# Substitutions in a nanobody against a TIGR02646 family protein

The target was a TIGR02646 family protein from Clostridiaceae: MLKINKEQEPNFLLEYKKKYTPKSWTDYDKDNIRNKIKENILIEQEEYCPYCEKRIYDNNDGHIEHIMPRDKYPNKFQNYDNLLVSCNQKNSCGMYKKNKYDDDFINPVIDNPGDYFSYNIANGEIVPKSNDENSNKYIRASYTISILNLNCYELKEARKALIDILEVYRENYDEYDEYLQFFLDDGHNFPSLIKLYMQL

The starting nanobody, numbered sequentially along its chain, was: EVQLVESGGGVVQPGGSLRLSCAASGSGKTFEDMYWYRQAAGIERELIATILDGGLKIYVDSVKGRFTISRDNSENTMYLQMNSLRAEDTGLYYCAAHGQTSTTFWVYWGQGTLVTVSS

Co-folded model of the target and the binder:
Amino acid sequence: MLKINKEQEPNFLLEYKKKYTPKSWTDYDKDNIRNKIKENILIEQEEYCPYCEKRIYDNNDGHIEHIMPRDKYPNKFQNYDNLLVSCNQKNSCGMYKKNKYDDDFINPVIDNPGDYFSYNIANGEIVPKSNDENSNKYIRASYTISILNLNCYELKEARKALIDILEVYRENYDEYDEYLQFFLDDGHNFPSLIKLYMQL
Amino acid sequence: EVQLVESGGGVVQPGGSLRLSCAASGSGKTFEDMYWYRQAAGIERELIATILDGGLKIYVDSVKGRFTISRDNSENTMYLQMNSLRAEDTGLYYCAAHGQTSTTFWVYWGQGTLVTVSS
Repeated sequence: MLKINKEQEPNFLLEYKKKYTPKSWTDYDKDNIRNKIKENILIEQEEYCPYCEKRIYDNNDGHIEHIMPRDKYPNKFQNYDNLLVSCNQKNSCGMYKKNKYDDDFINPVIDNPGDYFSYNIANGEIVPKSNDENSNKYIRASYTISILNLNCYELKEARKALIDILEVYRENYDEYDEYLQFFLDDGHNFPSLIKLYMQL
Repeated sequence: EVQLVESGGGVVQPGGSLRLSCAASGSGKTFEDMYWYRQAAGIERELIATILDGGLKIYVDSVKGRFTISRDNSENTMYLQMNSLRAEDTGLYYCAAHGQTSTTFWVYWGQGTLVTVSS
């Protein structure tokens, strides 16, 4: 999961709220507003899904995600800090989470995901960084992995494929940090996993 | 569905050369990362060469300077040029390709092509 540093609410959204006075998310249906919101948020996210770290190449390859779901938090339906773009992965992320939410959820806008998650390089699993199963950090990480389904087959296999490449670099190349920077500059999937290898 | 088909395997003498090909069929999708794996008898499959979408090439030490991976994105085809072949290069050579759609990640494997290096 990636930390998302939200910028200030964009002027076009402030103007939309003044012009139309929306009462619910269904009122975000004029002036191509959803696409404008999506484009702005994708820039903030460096074109990654904040949950699984899949690269989102096209505006249509993601959807607006309410971190705190609208059915439980109807007053937050247009709060910019509650809006992300999730990938369209069928078995994970926003499509899997839907309206599930609890205070244990690690919010990538409020929390720092780097403090909660690491990887099992043997099998490509995302795991809690804490090894104390009774700690708040472990409980929150485990809950978040579960409701986002971040260890579904497709994600584990994709991360394991990248791990295999990174292990070849680490075992067979002396200046692998320059190669790892190439992965990041090229916008390869799973930047936090690549950055983990840069710390080795 | 995408299918990967290896070709170019065979019997060659030590010091000889072979060129393996891996062609995609059944889909118009462009592969992102492509791989060659090698499996000797009784041993687990090992990654020996990779070519990334951006063109960066990665090799294990045992093949560096002897093997060259390349790709033709217009044909969805990957190649492995194998020079200065040794008996320890004998095995099944598998290609693999990795990519994504808007809704999933995918990986496809070929069926393998046999390379035998013997006198």

Structures and outcomes alike were computed rather than measured, with binding changes reflecting how a predictive model judged each variant's interface.

Step 1. The first substitution was W to R at position 106 in the binder's CDR3, where the tryptophan had no steady contact with the target. The variant ranked far better and became the working design. The arginine lay against target E154, and binder Y37 gained a hydrogen bond to target D164, although binder Q100 and T101 lost hydrogen bonds. A positive side chain probably suited the acidic neighbor.

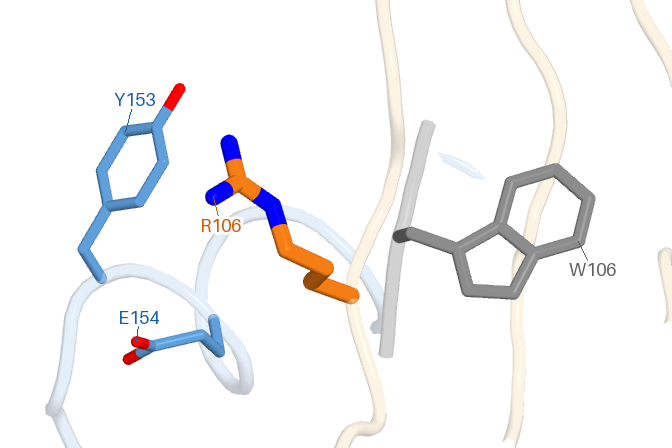
W to R at position 106 near target Y153 and E154, with the old side chain gray, the new one orange and target residues blue. In every panel, a dashed line is a polar contact in that particular model; some don't hold up in repeat predictions, and the text doesn't count them.

Step 2. In CDR2, D to R at position 53 replaced an aspartate that lacked a consistent target partner. Predicted affinity was about the same, so the working design stood. The arginine touched and hydrogen-bonded to target Y57, while binder E32 lost its hydrogen bond to target N189. Gains and losses may have canceled out.

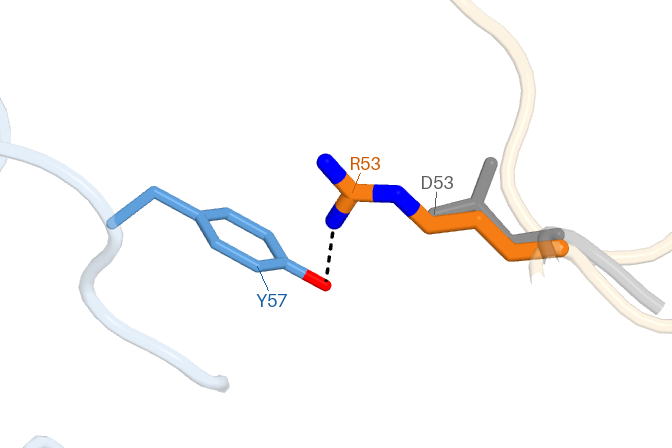
D to R at position 53, beside target Y57.

Step 3. Three CDR3 substitutions came together: T to K at position 103, F to Q at position 105 and V to Y at position 107. On the target, the threonine had touched K90, the valine E157, and the phenylalanine K54, L155, A158, N189 and F190. The combination greatly underperformed in silico and was dropped. The nanobody bound differently in the model, with its K103 backbone bonded to target Y153, its Y107 against target D164 and its Q105 without a steady partner. Losing the aromatic ring was a plausible cause, though not an isolated one.

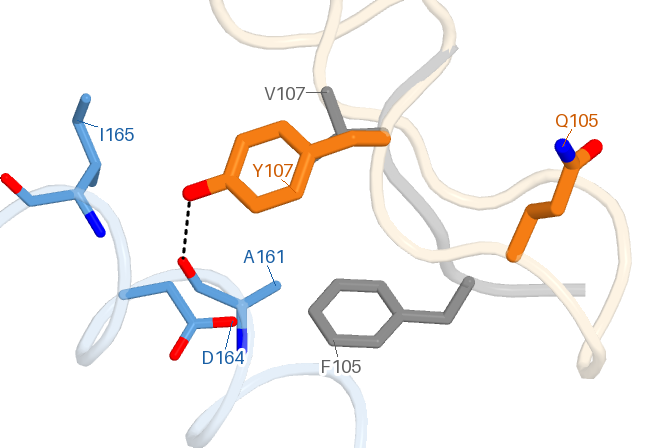
F to Q at position 105 and V to Y at position 107 near target A161, D164 and I165, with the old binder laid onto the new pose.

Step 4. T to S at position 103 removed a methyl group from a residue resting against target K90. Predicted affinity was higher, and the serine was carried forward. It made no steady contact itself, but neighboring binder S102 gained hydrogen bonds to target D61, and the backbone of binder Q100 bonded to target K54. The smaller residue may have let the loop settle more favorably.

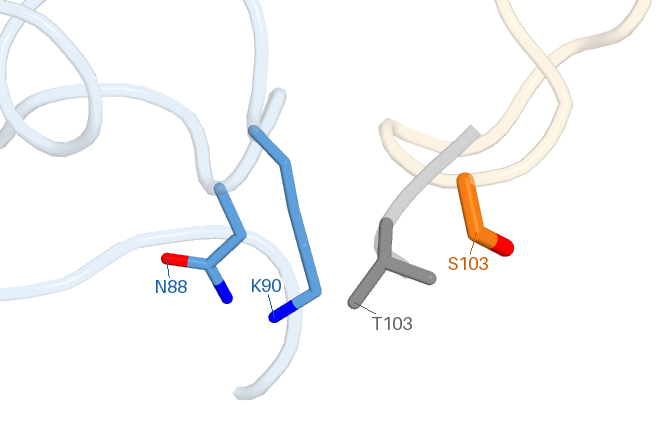
T to S at position 103, with target N88 and K90.

Step 5. D to R at position 53 was tried on the updated working design, in which the aspartate grazed target Y57. This time it ranked worse and was set aside. The arginine leaned on that tyrosine, but binder E32 again lost its bond to target N189, and binder H98 left target A158. The effect of this substitution seemed to depend on the surrounding loops.

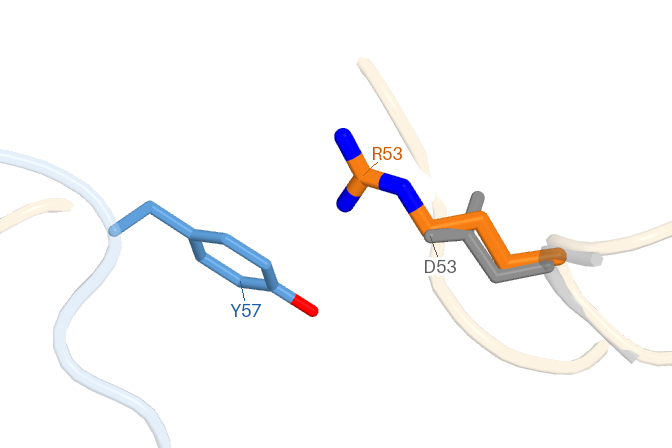
D to R at position 53, next to target Y57.

Step 6. This step combined T to D at position 50, S to K at position 102 and F to H at position 105. The threonine had touched target I165, the serine had hydrogen-bonded to target D61 and N88, and the phenylalanine had sat among target K54, Q89, L155, N189 and F190. Predicted affinity fell sharply, and none was kept. The nanobody could not be placed reliably, so its new contacts were unknown. A charge beside isoleucine, lost hydrogen bonds or a more polar ring could each have contributed.

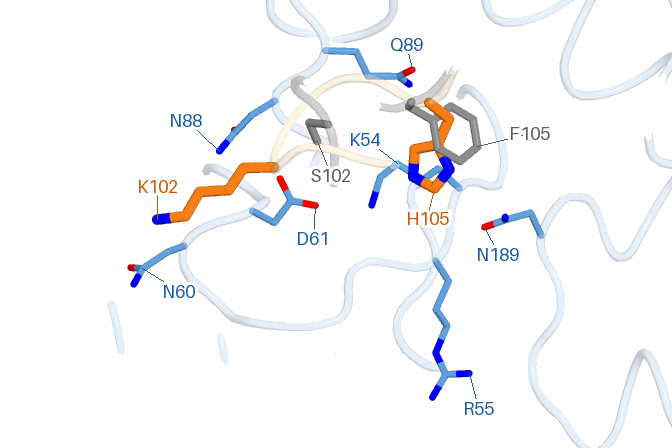
F to H at position 105 and S to K at position 102, laid onto the earlier pose near target K54, R55, N60, D61, N88, Q89 and N189.

Step 7. Next came D to L at position 33, G to H at position 54 and L to I at position 56. The aspartate had hydrogen-bonded to target H188, the glycine had brushed target D186, and the leucine had met target Y179 and F182. The variant ranked far worse and was discarded. No trustworthy arrangement of the complex emerged. A leucine side chain cannot hydrogen-bond to histidine, but the other two substitutions might equally have disturbed CDR2.

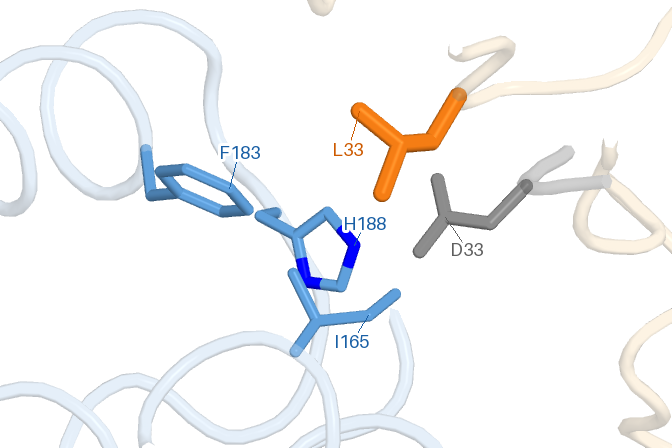
D to L at position 33, with target I165, F183 and H188.

Step 8. V to N at position 107 put an amide where valine had rested against target E157. It underperformed in silico by a wide margin, so valine stayed. The nanobody shifted, leaving the asparagine only skimming target A161 and D164 and parting binder Y35 from target A161. The compact nonpolar valine may have helped hold CDR3 in register with the target helix.

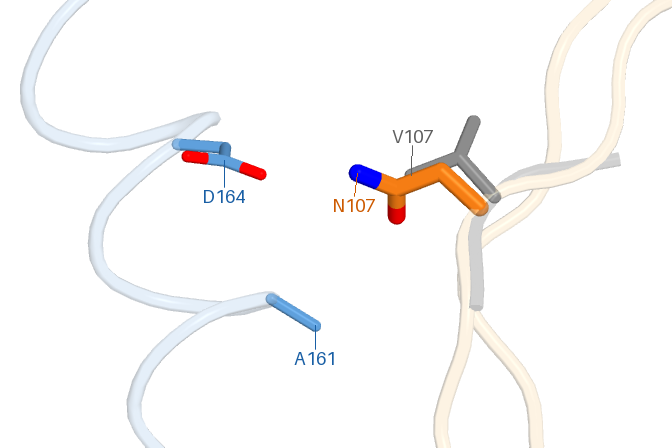
V to N at position 107 near target A161 and D164, with the old binder laid onto the new pose.

Step 9. R to Q at position 106 exchanged the arginine beside target E154 for a neutral polar residue. Predicted affinity was much lower, and the working design kept arginine. Glutamine still reached target E154, but binder S102 lost hydrogen bonds to target D61. Since both tryptophan and glutamine fared poorly here, positive charge probably mattered more than contact alone.

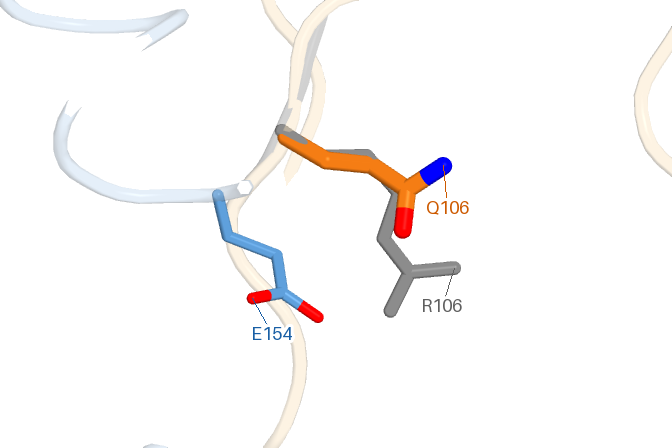
R to Q at position 106, beside target E154.

Step 10. In CDR1, Y to F at position 35 removed the hydroxyl from a ring lying against target A161 and I165. The variant ranked worse and was not retained. Phenylalanine touched the same residues, so the contacts did not explain the difference.

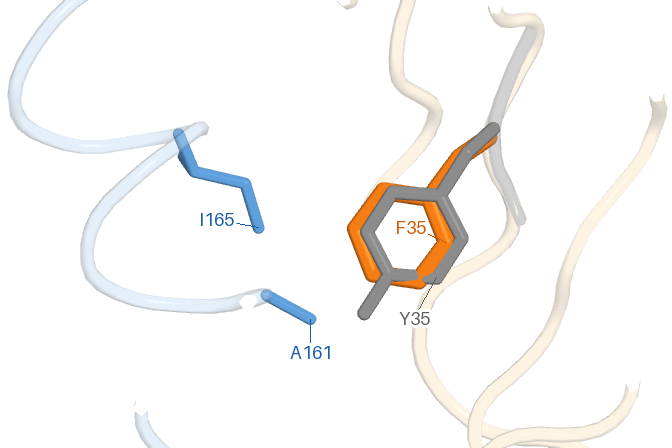
Y to F at position 35, with target A161 and I165.

Step 11. F to T at position 105 placed a small polar residue where the ring had nestled among target K54, Q89, L155, N189 and F190. The result ranked far worse, leaving the working design unchanged. Threonine made only glancing contact with target E157 and A158, and binder Q100 and S102 lost hydrogen bonds. It was probably too small to fill the site and steady the loop.

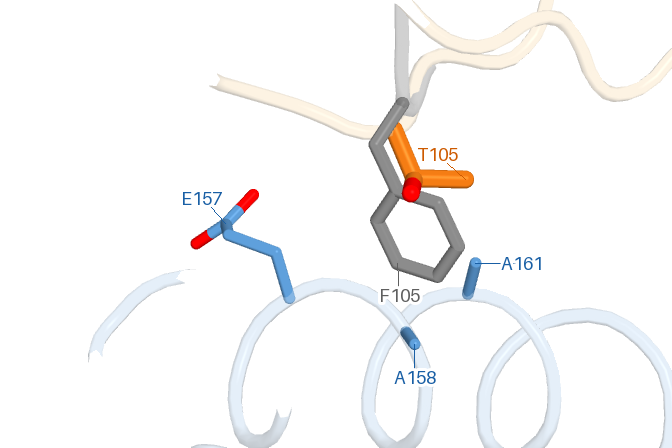
F to T at position 105 near target E157, A158 and A161, with the old binder laid onto the new pose.

Step 12. Q to S at position 100 shortened a residue that had touched target Y57 and bonded through its backbone to target K54. Predicted affinity was lower, so glutamine remained. Serine scarcely reached target K54, and binder E32 lost its hydrogen bond to target Y57. The longer side chain likely supported this cluster of polar contacts.

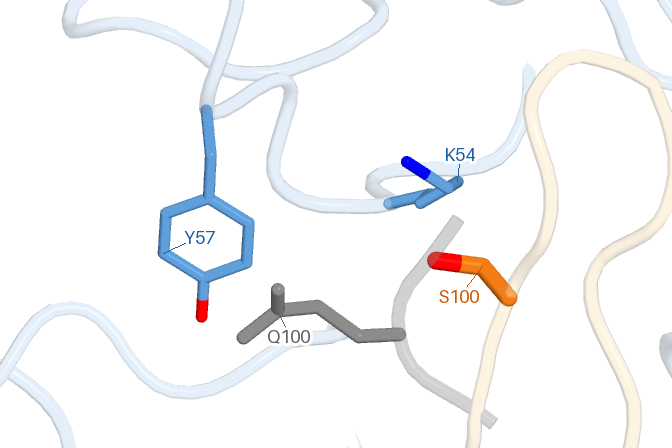
Q to S at position 100, with target K54 and Y57.

Step 13. F to H at position 105, now on its own, offered a different aromatic ring to the site lined by target K54, Q89, L155, N189 and F190. It heavily underperformed in silico and was rejected. Histidine touched target K54 and hydrogen-bonded to target N189, but no longer pressed against target L155 or F190. Together with the threonine result, this suggested that the site needed nonpolar bulk, which a hydrogen bond could not replace.

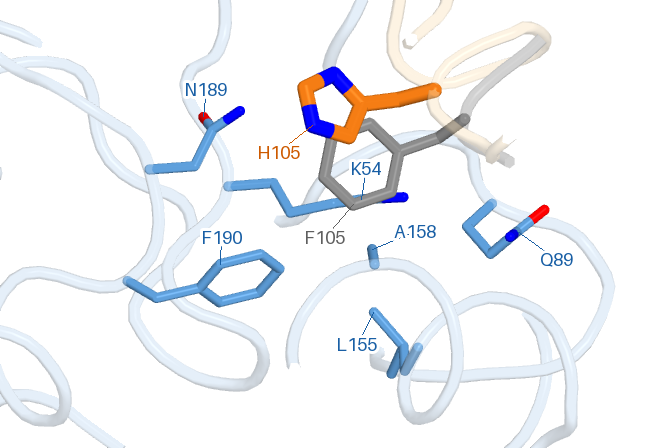
F to H at position 105, among target K54, Q89, L155, A158, N189 and F190.

Step 14. The substitutions were I to Q at position 58, T to D at position 101 and V to I at position 107. The isoleucine had lain against target V168, Y169 and Y173, the threonine had grazed target K54 and D61, and the valine had touched target E157. This set ranked far worse and was dropped. The model gave no dependable placement. Polarity in a hydrophobic patch, an acid near target D61 or extra bulk at position 107 could each have been responsible.

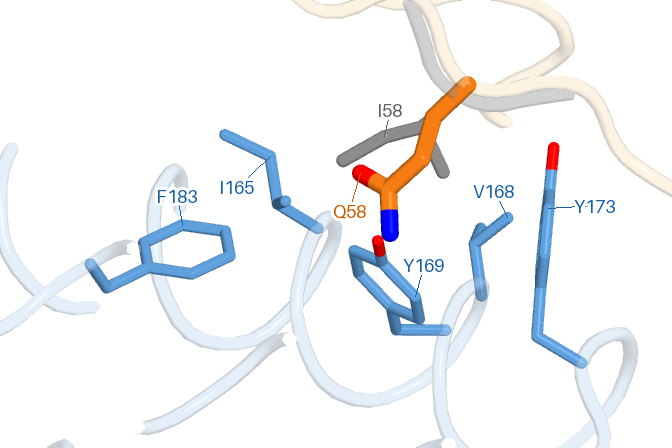
I to Q at position 58, laid onto the earlier pose near target I165, V168, Y169, Y173 and F183.

Step 15. This step joined K to V at position 29, D to R at position 53 and H to F at position 98. The lysine had lacked a steady partner, the aspartate had brushed target Y57, and the histidine had touched target A158. The variant outperformed the working design in silico, and all three were kept. Binder V29 still had no steady contact, R53 lay against target Y57, and binder F98 reached target K54 as well as A158. Binder E32 also gained a salt bridge to target K54. Closer packing around that lysine may have helped, but no single substitution could be credited, and R53 alone had brought no benefit.

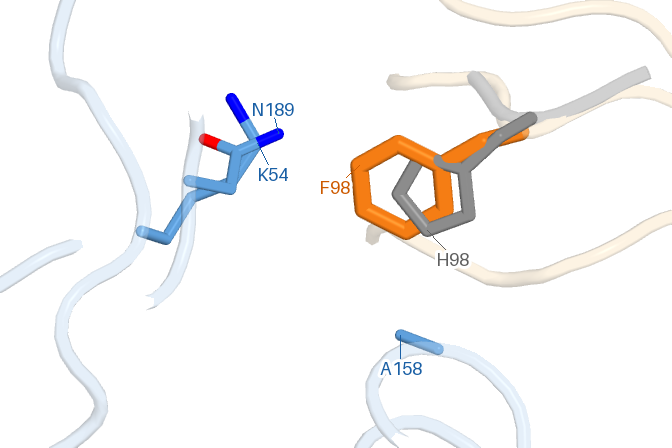
H to F at position 98, with target K54, A158 and N189.

The best design overall came from step 15, carried V29, R53, F98, S103 and R106, and ranked far better than the start: EVQLVESGGGVVQPGGSLRLSCAASGSGVTFEDMYWYRQAAGIERELIATILRGGLKIYVDSVKGRFTISRDNSENTMYLQMNSLRAEDTGLYYCAAFGQTSSTFRVYWGQGTLVTVSS

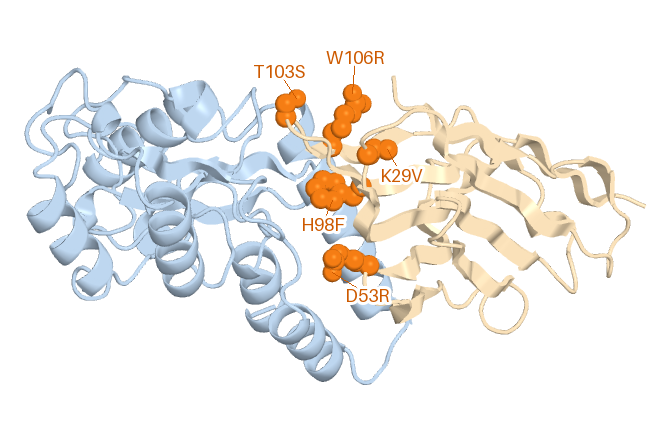
The final complex, with the target pale blue, the binder pale orange and side chains that differ from the start as orange spheres.

Against this target, the predictions favored a CDR3 with a large nonpolar ring at position 105, beside target K54, Q89 and L155, a positive residue at 106, beside target E154, and a compact valine at 107, against target E157. They also preferred glutamine to serine at binder position 100, serine to threonine at 103 and tyrosine to phenylalanine at 35.

Outside CDR3, binder Y35, L47, T50, I58 and V60 covered the largely hydrophobic surface around target I165 and V168. Polar contacts flanked it: binder E32 with target K54, binder D33 with target H188, and binder Y37 with target D164. Most of these positions were never varied alone, so their importance was inferred from the modelled structure. The clearest things to avoid were a small or polar residue at 105, loss of the positive charge at 106 and a polar amide at 107.